Our target is an endonuclease from Flavobacteriaceae, possibly a single domain of a larger protein. The site combines an exposed strand, a loop running into a helix, and a positively charged stretch near the end of the chain.

Here is the target: MKKSHVYFMTNKNNTVIYIGVTANLLKRVYEHKTKKYKSAFTSKYNCDKLVYFEEYSDITQAITREKQLKAGNRKKRKV

And here is our starting binder, a nanobody: QVQLQESGGGLVQPGGSLRLSCTASESIFDDDYLGWYRQISGKERELVARIEIKKGSTDYSDSVKGRFTITRDNTKNTVYLQMNSLKRGDTAVYYCNAERLVNNFIDEIWGQGTQVTVSS

Computed backbone of the complex, before any changes:
């Protein structure tokens, strides 16, 4: 059974957030915690704390949700 | 939204050289990383080279150290990957990638990829 997830990783102080999509959440979280995942910023800020996830029946739905979340982040107004 | 456009791929003989270019549609300075990843057929996408735009610090995979060089031209919003001493094992689709912080979120942007083929 293939479940897919949109997930949020953050650092100790909750100051930097990574949004990702995966078909294997446990493996992906392990990769973040061991810095095996290849993102520069997740390694730089030690974003190894899973703080949120959503489950979907297929990866296409998860990818669509990820794009919505990232688009919202870009549209936020500056103070 | 920032868009990335790659160019410079093609067919080259072993031992040859190519230079890849990646141009961003907007200025992407401050805490940004630009880099190149590649996907060899049948394998996961892997880091090739990355540069921190503000500081100029670079990171290379072991498989390309000494042969590939990443450089930047901030006046053109462009990074380059100089690929020397190319081997058949360097055949892959090469993707430009940008990472940046947007409102405390890590934002990743990918180009469409350019094919590099090393063959005699």
């Amino acid at each position: 059974m293939k479940k897919s997830h949109v997930y949020f990783m953050t650092n100790k102080n909750n100051t930097v957030i990574y949004i990702g999509v995966t078909a294997n959440l446990l493996k992906r979280v392990y990769e973040h915690k061991t810095k095996k995942y290849k993102s520069a910023f997740t390694s730089k800020y030690n974003c190894d704390k899973l703080v949120y996830f959503e489950e979907y029946s297929d990866i296409t739905q998860a990818i669509t949700r990820e794009k919505q979340l990232k688009a919202g982040n870009r549209k936020k107004r500056k103070v | 939204q920032v868009q990335l456009q790659e160019s410079g791929g093609g067919l080259v003989q072993p031992g040859g050289s190519l230079r890849l270019s990646c141009t961003a549609s907007e200025s992407i300075f401050d805490d940004d990383y630009l880099g190149w990843y590649r996907q060899i057929s049948g394998k996961e996408r892997e880091l090739v080279a990355r540069i921190e735009i503000k500081k100029g610090s670079t990171d290379y995979s072991d498989s390309v150290k000494g042969r590939f060089t990443i450089t930047r031209d901030n006046t053109k919003n462009t990074v380059y990957l100089q690929m020397n001493s190319l081997k058949r094992g360097d055949t892959a689709v090469y993707y430009c990638n940008a990472e940046r912080l947007v409102n405390n979120f890590i934002d990743e942007i990918w180009g469409q990829g350019t094919q590099v083929t090393v063959s005699s």

We number sequentially along each chain, with no antibody scheme. All the structures you will hear about are computed, and so are the outcomes, which assess the interface without any measurement.

The binder's CDR3 loop pairs its backbone with the target's strand at Ile17 and reaches across to the target's Phe41 and Arg74. CDR1 and CDR2 meet the target around Ala40. Each step edits the running best, initially this starting design.

## Step 1: Position 108

We change Glu108 to Gln in CDR3, and the variant is predicted to bind less strongly than the running best. The glutamate only brushes the target's Tyr18, Ser39 and Arg74. Glutamine keeps its shape without the charge, but the variant has no reliable pose, and such faint contacts leave the loss unexplained.

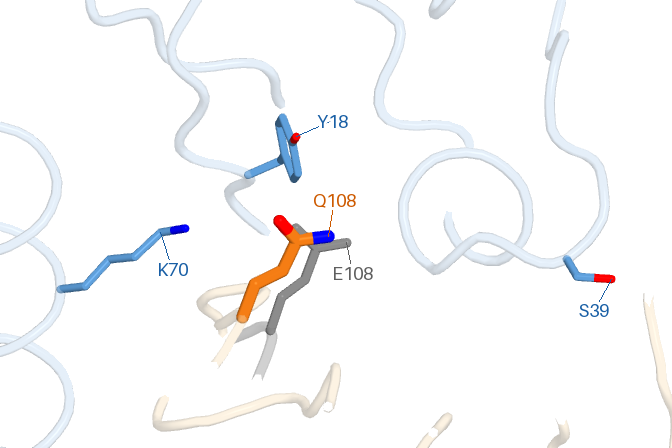
Glu108 to Gln near the target's Tyr18, Ser39 and Lys70, with the old side chain gray, the new one orange and target residues blue. Here and below, any dashes link polar atoms that lie close in one sampled model; the text follows the consensus of the predictions, so the two can differ.

## Step 2: Four CDR3 positions

Next come Arg100 to Leu, Leu101 to Phe, Asn103 to Ser and Ile106 to Arg. Benchmarked against the running best, this variant ranks far lower for predicted binding. Asn103 hydrogen-bonds to the backbone of the target's Asn73, and Ile106 nestles against its Val16, Ile17, Tyr18 and Phe41. Putting a charge in that greasy spot may be costly, but no dependable pose emerges and no edit is isolated.

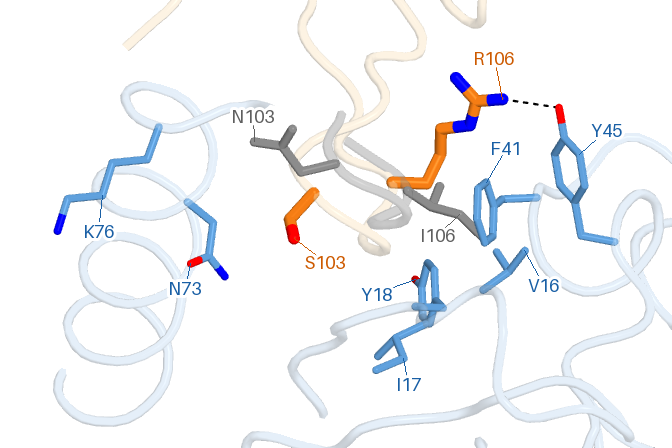
Ile106 to Arg and Asn103 to Ser, with the target's Val16, Ile17, Tyr18, Phe41 and Asn73.

## Step 3: CDR1 and CDR3

Suppose the binder acquires Asp31 to Gly, Tyr33 to Ser, Glu99 to Asp and Asp107 to Asn. The complex is expected to be far less stable, and its geometry is uncertain. Tyr33 covers the target's Ala40 and Phe41, while Glu99 hydrogen-bonds to their backbone and to Ser39. Shorter side chains may fall short of both jobs, and a neutral residue cannot keep Asp107's salt bridge to the target's Arg74.

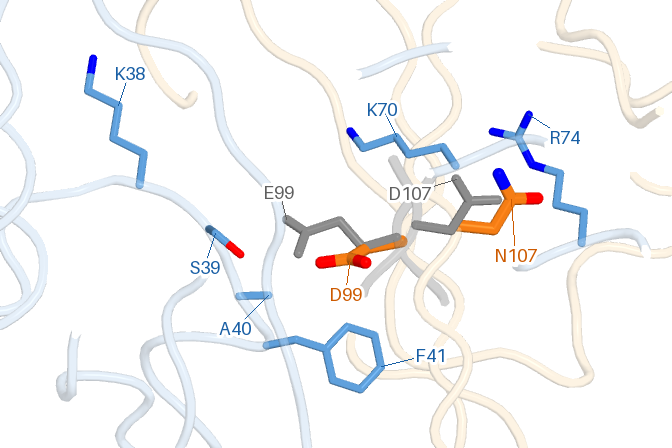
Glu99 to Asp and Asp107 to Asn, overlaid on the earlier pose, with the target's Ser39, Ala40, Phe41 and Arg74.

## Step 4: Positions 33, 102, 104 and 106

With Tyr33 to Arg, Val102 to Asp, Asn104 to Trp and Ile106 to Leu, modelled binding is far weaker than for the running best. Val102 rests against the target's Arg74, and Asn104 and Ile106 pair with its strand. Aspartate beside arginine sounds attractive, but without a trustworthy pose we cannot tell whether they meet.

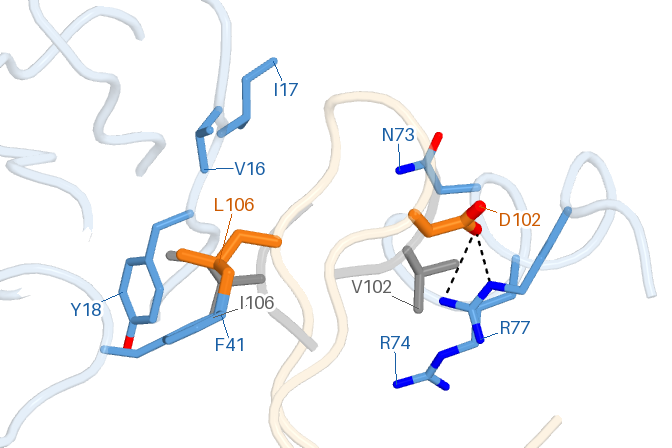
Ile106 to Leu and Val102 to Asp, with the target's Val16, Ile17, Tyr18, Phe41 and Arg74.

## Step 5: Position 106

Ile106 to Leu, taken alone, ranks below the running best for predicted binding and yields no firm pose. Isoleucine hydrogen-bonds through its backbone to the target's Ile17 while its side chain reaches Phe41 and Thr42. Leucine is equally greasy but branches farther from the backbone, so shape probably matters here, as may isoleucine's preference for strands.

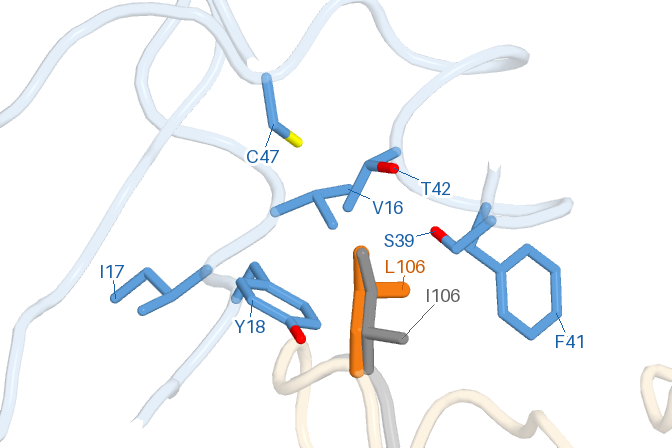
Ile106 to Leu among the target's Val16, Ile17, Tyr18, Phe41 and Thr42.

## Step 6: Alternating CDR3 positions

Give the binder Leu101 to Thr, Asn103 to Phe, Phe105 to Trp and Asp107 to Trp, and the computed complex is less stable, its placement unsettled. Phe105 lies against the target's Ile17, Ile19 and Asn73, where a larger ring may not fit. The new side chains also cannot reproduce Asn103's hydrogen bond or Asp107's salt bridge.

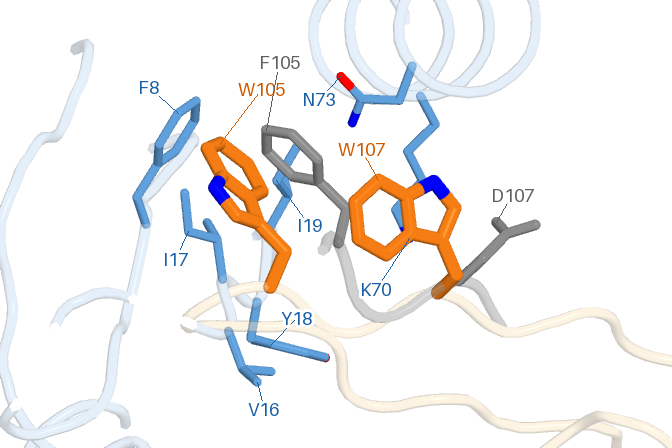
Phe105 to Trp and Asp107 to Trp, overlaid on the earlier pose, with the target's Ile17, Ile19, Lys70 and Asn73.

## Step 7: Position 101

The Leu101 to Tyr variant is predicted to bind less strongly than the running best. Leucine sits against the target's Phe41 and Tyr45. Another ring might seem a natural partner, yet no convincing pose appears. Perhaps tyrosine is too bulky or rigid for the space.

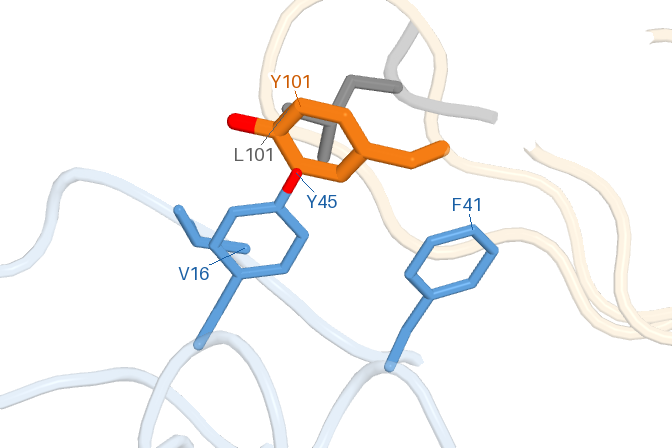
Leu101 to Tyr beside the target's Val16, Phe41 and Tyr45.

## Step 8: Position 104

Asn104 to Gln ranks about level with the running best for predicted binding. The longer amide trades contact with the target's Thr15 for contact with Ile17, and the backbone hydrogen bond to Ile17 survives. That suggests the backbone does the main work here. We keep the asparagine.

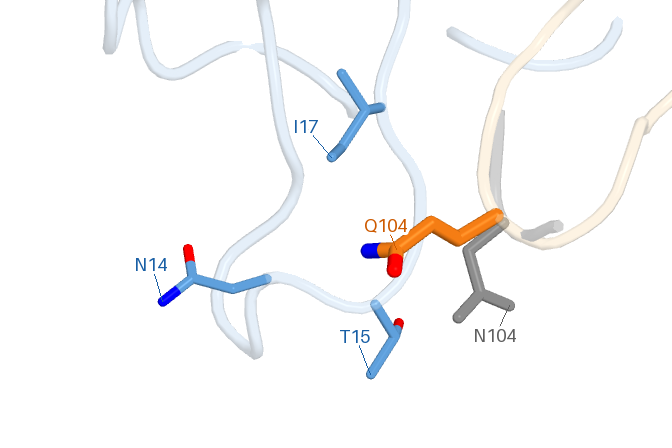
Asn104 to Gln beside the target's Asn14, Thr15 and Ile17.

## Step 9: Positions 104 to 107

If the binder takes Asn104 to Ile, Phe105 to Gly, Ile106 to Val and Asp107 to Tyr, the complex is expected to be far less stable. This rewrites the segment along the target's strand, and the model cannot place it reliably. Glycine removes the ring beside the target's Ile19 and loosens the backbone, valine offers less surface, and tyrosine drops the charge. Any of these could contribute.

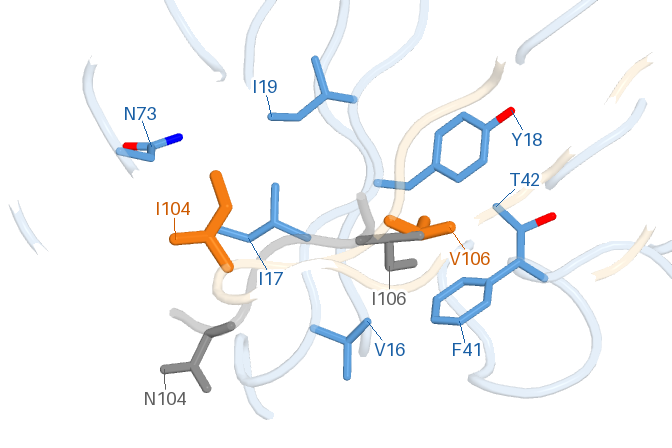
Ile106 to Val and Asn104 to Ile, with the target's Val16, Ile17, Tyr18, Ile19 and Phe41.

## Step 10: Positions 101, 102, 106 and 108

For Leu101 to Ala, Val102 to Tyr, Ile106 to Tyr and Glu108 to Phe, predicted binding is far weaker than for the running best. Leu101 and Ile106 both touch the target's Phe41. Shrinking one and enlarging the other plausibly spoils that fit, though the pose is too uncertain to confirm it.

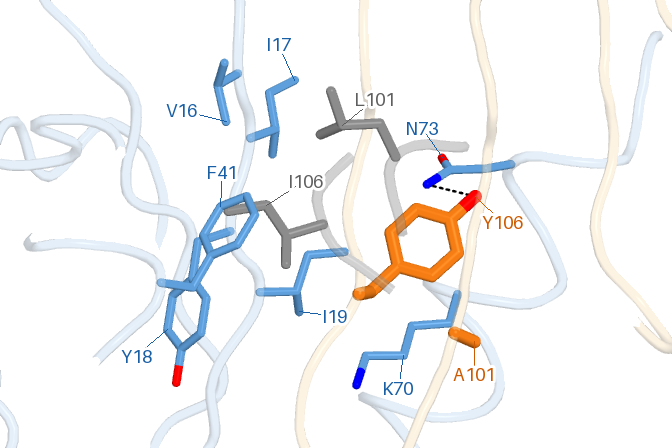
Ile106 to Tyr and Leu101 to Ala, with the target's Val16, Ile17, Tyr18 and Phe41.

## Step 11: Position 106

Against the running best, Ile106 to Asp ranks far lower for computed binding, with no settled pose. Aspartate offers little to the nonpolar surface of the target's Val16, Ile17 and Phe41, and burying its charge means stripping away water. That would explain a larger penalty than leucine's.

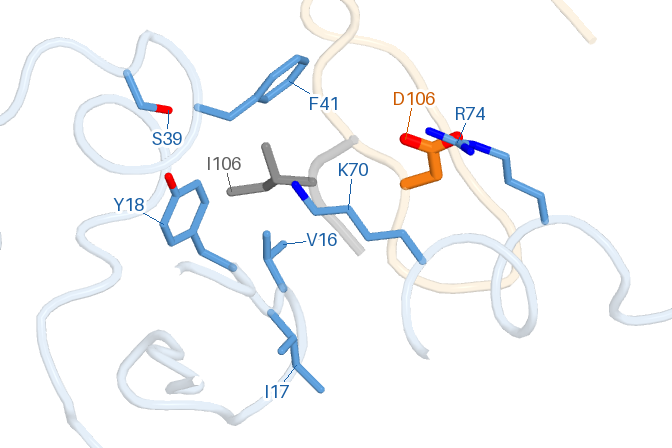
Ile106 to Asp, overlaid on the earlier pose, with the target's Val16, Ile17, Tyr18 and Phe41.

## Step 12: All three CDRs

With Asp31 to Ser, Arg50 to Trp, Lys55 to Gly and Arg100 to Phe, the complex is predicted to be more stable. All four edits carry forward as the new running best.

In CDR2, Trp50 gives up arginine's hydrogen bond to the backbone of the target's Lys38 but still presses on Ala40. Ser31 and Gly55 make no lasting contact, and Phe100, like the arginine before it, only grazes the target's Phe41. Elsewhere, the binder's Asp32 now meets Phe41, its Leu47 meets Ser39, and its Glu44 forms a salt bridge with Arg28. The binder's Gln1 loses its hydrogen bond to Arg74, and Glu99 and Ile106 shed some packing.

Shedding positive charge may suit this basic target, but no single edit can take the credit.

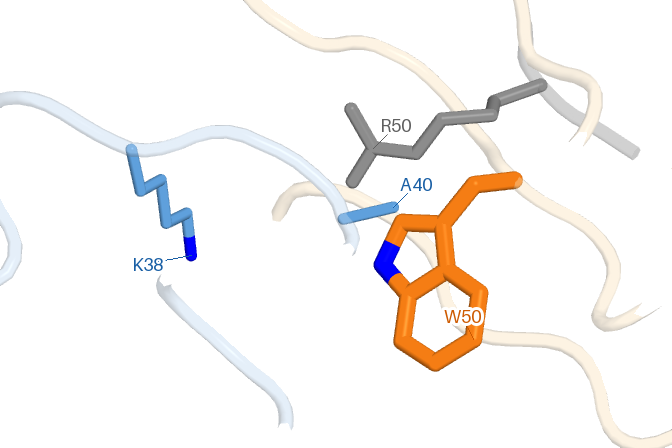
Arg50 to Trp beside the target's Lys38 and Ala40.

## Step 13: Position 109

The Ile109 to Tyr variant is predicted to bind far less strongly than the running best. This CDR3 isoleucine hardly reaches the target's Arg74, whereas tyrosine leans on it and forms a hydrogen bond. The binder's Tyr33 also gains a hydrogen bond to the target's Lys44. These contacts do not explain the drop, so added bonds are no guarantee.

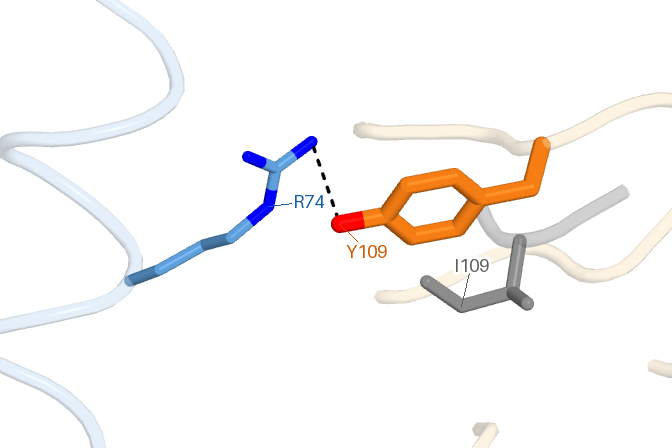
Ile109 to Tyr beside the target's Arg74.

## Step 14: Position 108

Glu108 to Gln, benchmarked against the present running best, ranks far higher for predicted binding, and we carry it forward. Glutamate skims the target's Lys70 and Arg74, and glutamine skims Ser39 and Arg74, which hardly accounts for the gain. Remember that the same edit lost ground in step 1. Its effect appears to depend on the edits made in step 12.

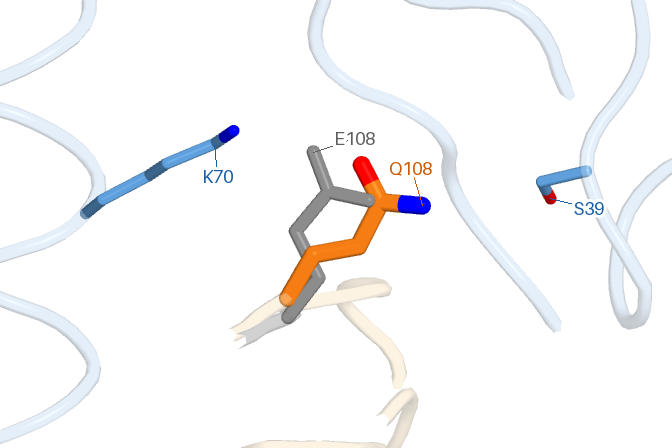
Glu108 to Gln near the target's Ser39 and Lys70.

## Step 15: Position 50

Assuming the binder acquires Trp50 to Leu, the modelled complex is far less stable and lacks a reliable pose. Both tryptophan and the original arginine reach the target's Ala40. Leucine is shorter than either, so reach may matter more here than greasiness alone.

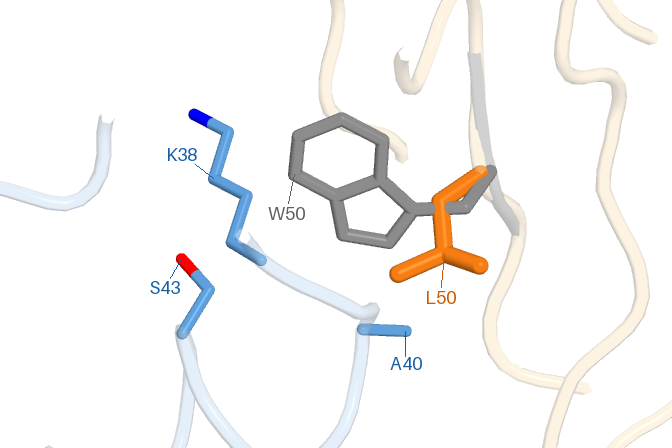
Trp50 to Leu, overlaid on the earlier pose, with the target's Lys38, Ala40 and Ser43.

## Step 16: Positions 33, 99, 104 and 106

With Tyr33 to Arg, Glu99 to Met, Asn104 to Met and Ile106 to Lys, binding is expected to be far weaker than for the running best. Methionine cannot replace Glu99's hydrogen bonds, and the two new positive charges replace side chains that cover the target's Phe41. These are plausible causes, though the variant's placement is unresolved.

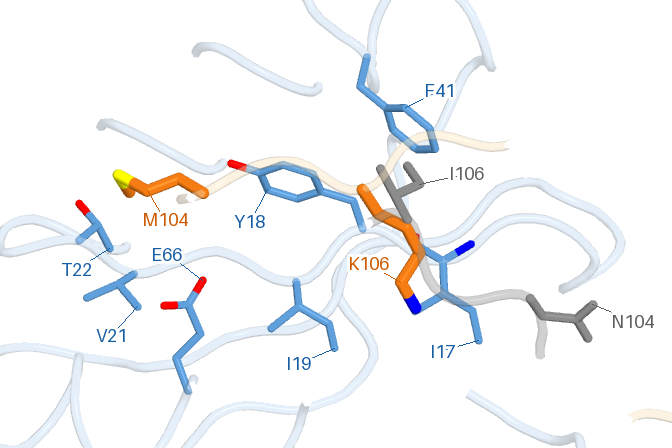
Ile106 to Lys and Asn104 to Met, with the target's Ile17, Tyr18, Ile19 and Phe41.

## Step 17: Positions 31, 50, 105 and 108

Ser31 to Asp, Trp50 to Arg, Phe105 to Leu and Gln108 to His together rank far below the running best for predicted binding. The first two restore starting residues, and the last alters a sensitive position. Phe105 now spans the target's Phe8, Ile17, Ile19 and Asn73, which leucine may cover less well. With no dependable pose, we cannot apportion the loss.

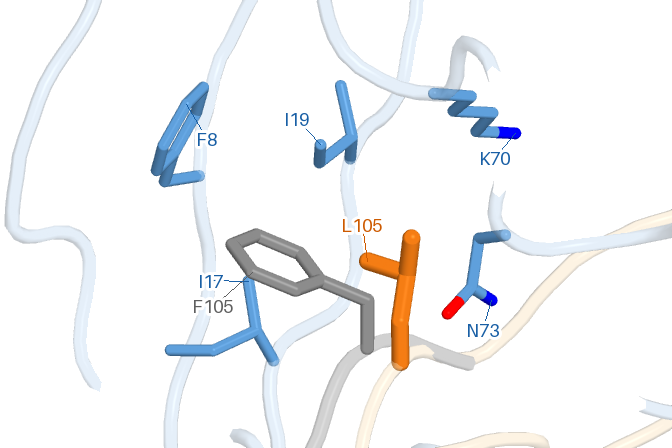
Phe105 to Leu among the target's Phe8, Ile17, Ile19 and Asn73.

## What this target wants

The overall best comes from step 14 and carries Asp31 to Ser, Arg50 to Trp, Lys55 to Gly, Arg100 to Phe and Glu108 to Gln. It is predicted to bind far better than the start, with a confidently modelled interface.

Its sequence is: QVQLQESGGGLVQPGGSLRLSCTASESIFDSDYLGWYRQISGKERELVAWIEIKGGSTDYSDSVKGRFTITRDNTKNTVYLQMNSLKRGDTAVYYCNAEFLVNNFIDQIWGQGTQVTVSS

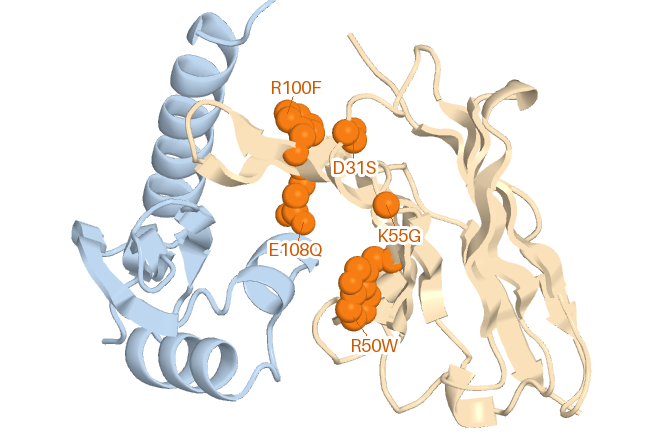
The whole final complex, with the target pale blue, the binder pale orange and side chains that differ from the start as orange spheres.

The predictions favor a CDR3 that pairs with the target's Ile17 through the backbone at positions 104 and 106. Position 104 accepts either amide, while 106 prefers isoleucine, even over leucine. The neighboring Phe105 supplies a ring for the target's Phe8, Ile17 and Ile19.

Around the target's Ala40 and Phe41, the favored binder offers Tyr33, Leu101 and a long-reaching Trp50 for packing, with Glu99 for hydrogen bonds. Its Glu44, Glu52 and Asp107 form salt bridges with the target's Arg28, Lys44 and Arg74, respectively, and its Phe100 and Val102 lie against Arg77. Several of these positions were never edited alone, so their roles rest mainly on modelled contacts. Neutral Gln108 is favored only alongside the step 12 edits.

The predictions advise against charge at binder position 106, tyrosine at 101 or 109, leucine at 50, and rewriting several of CDR3's contact residues at once.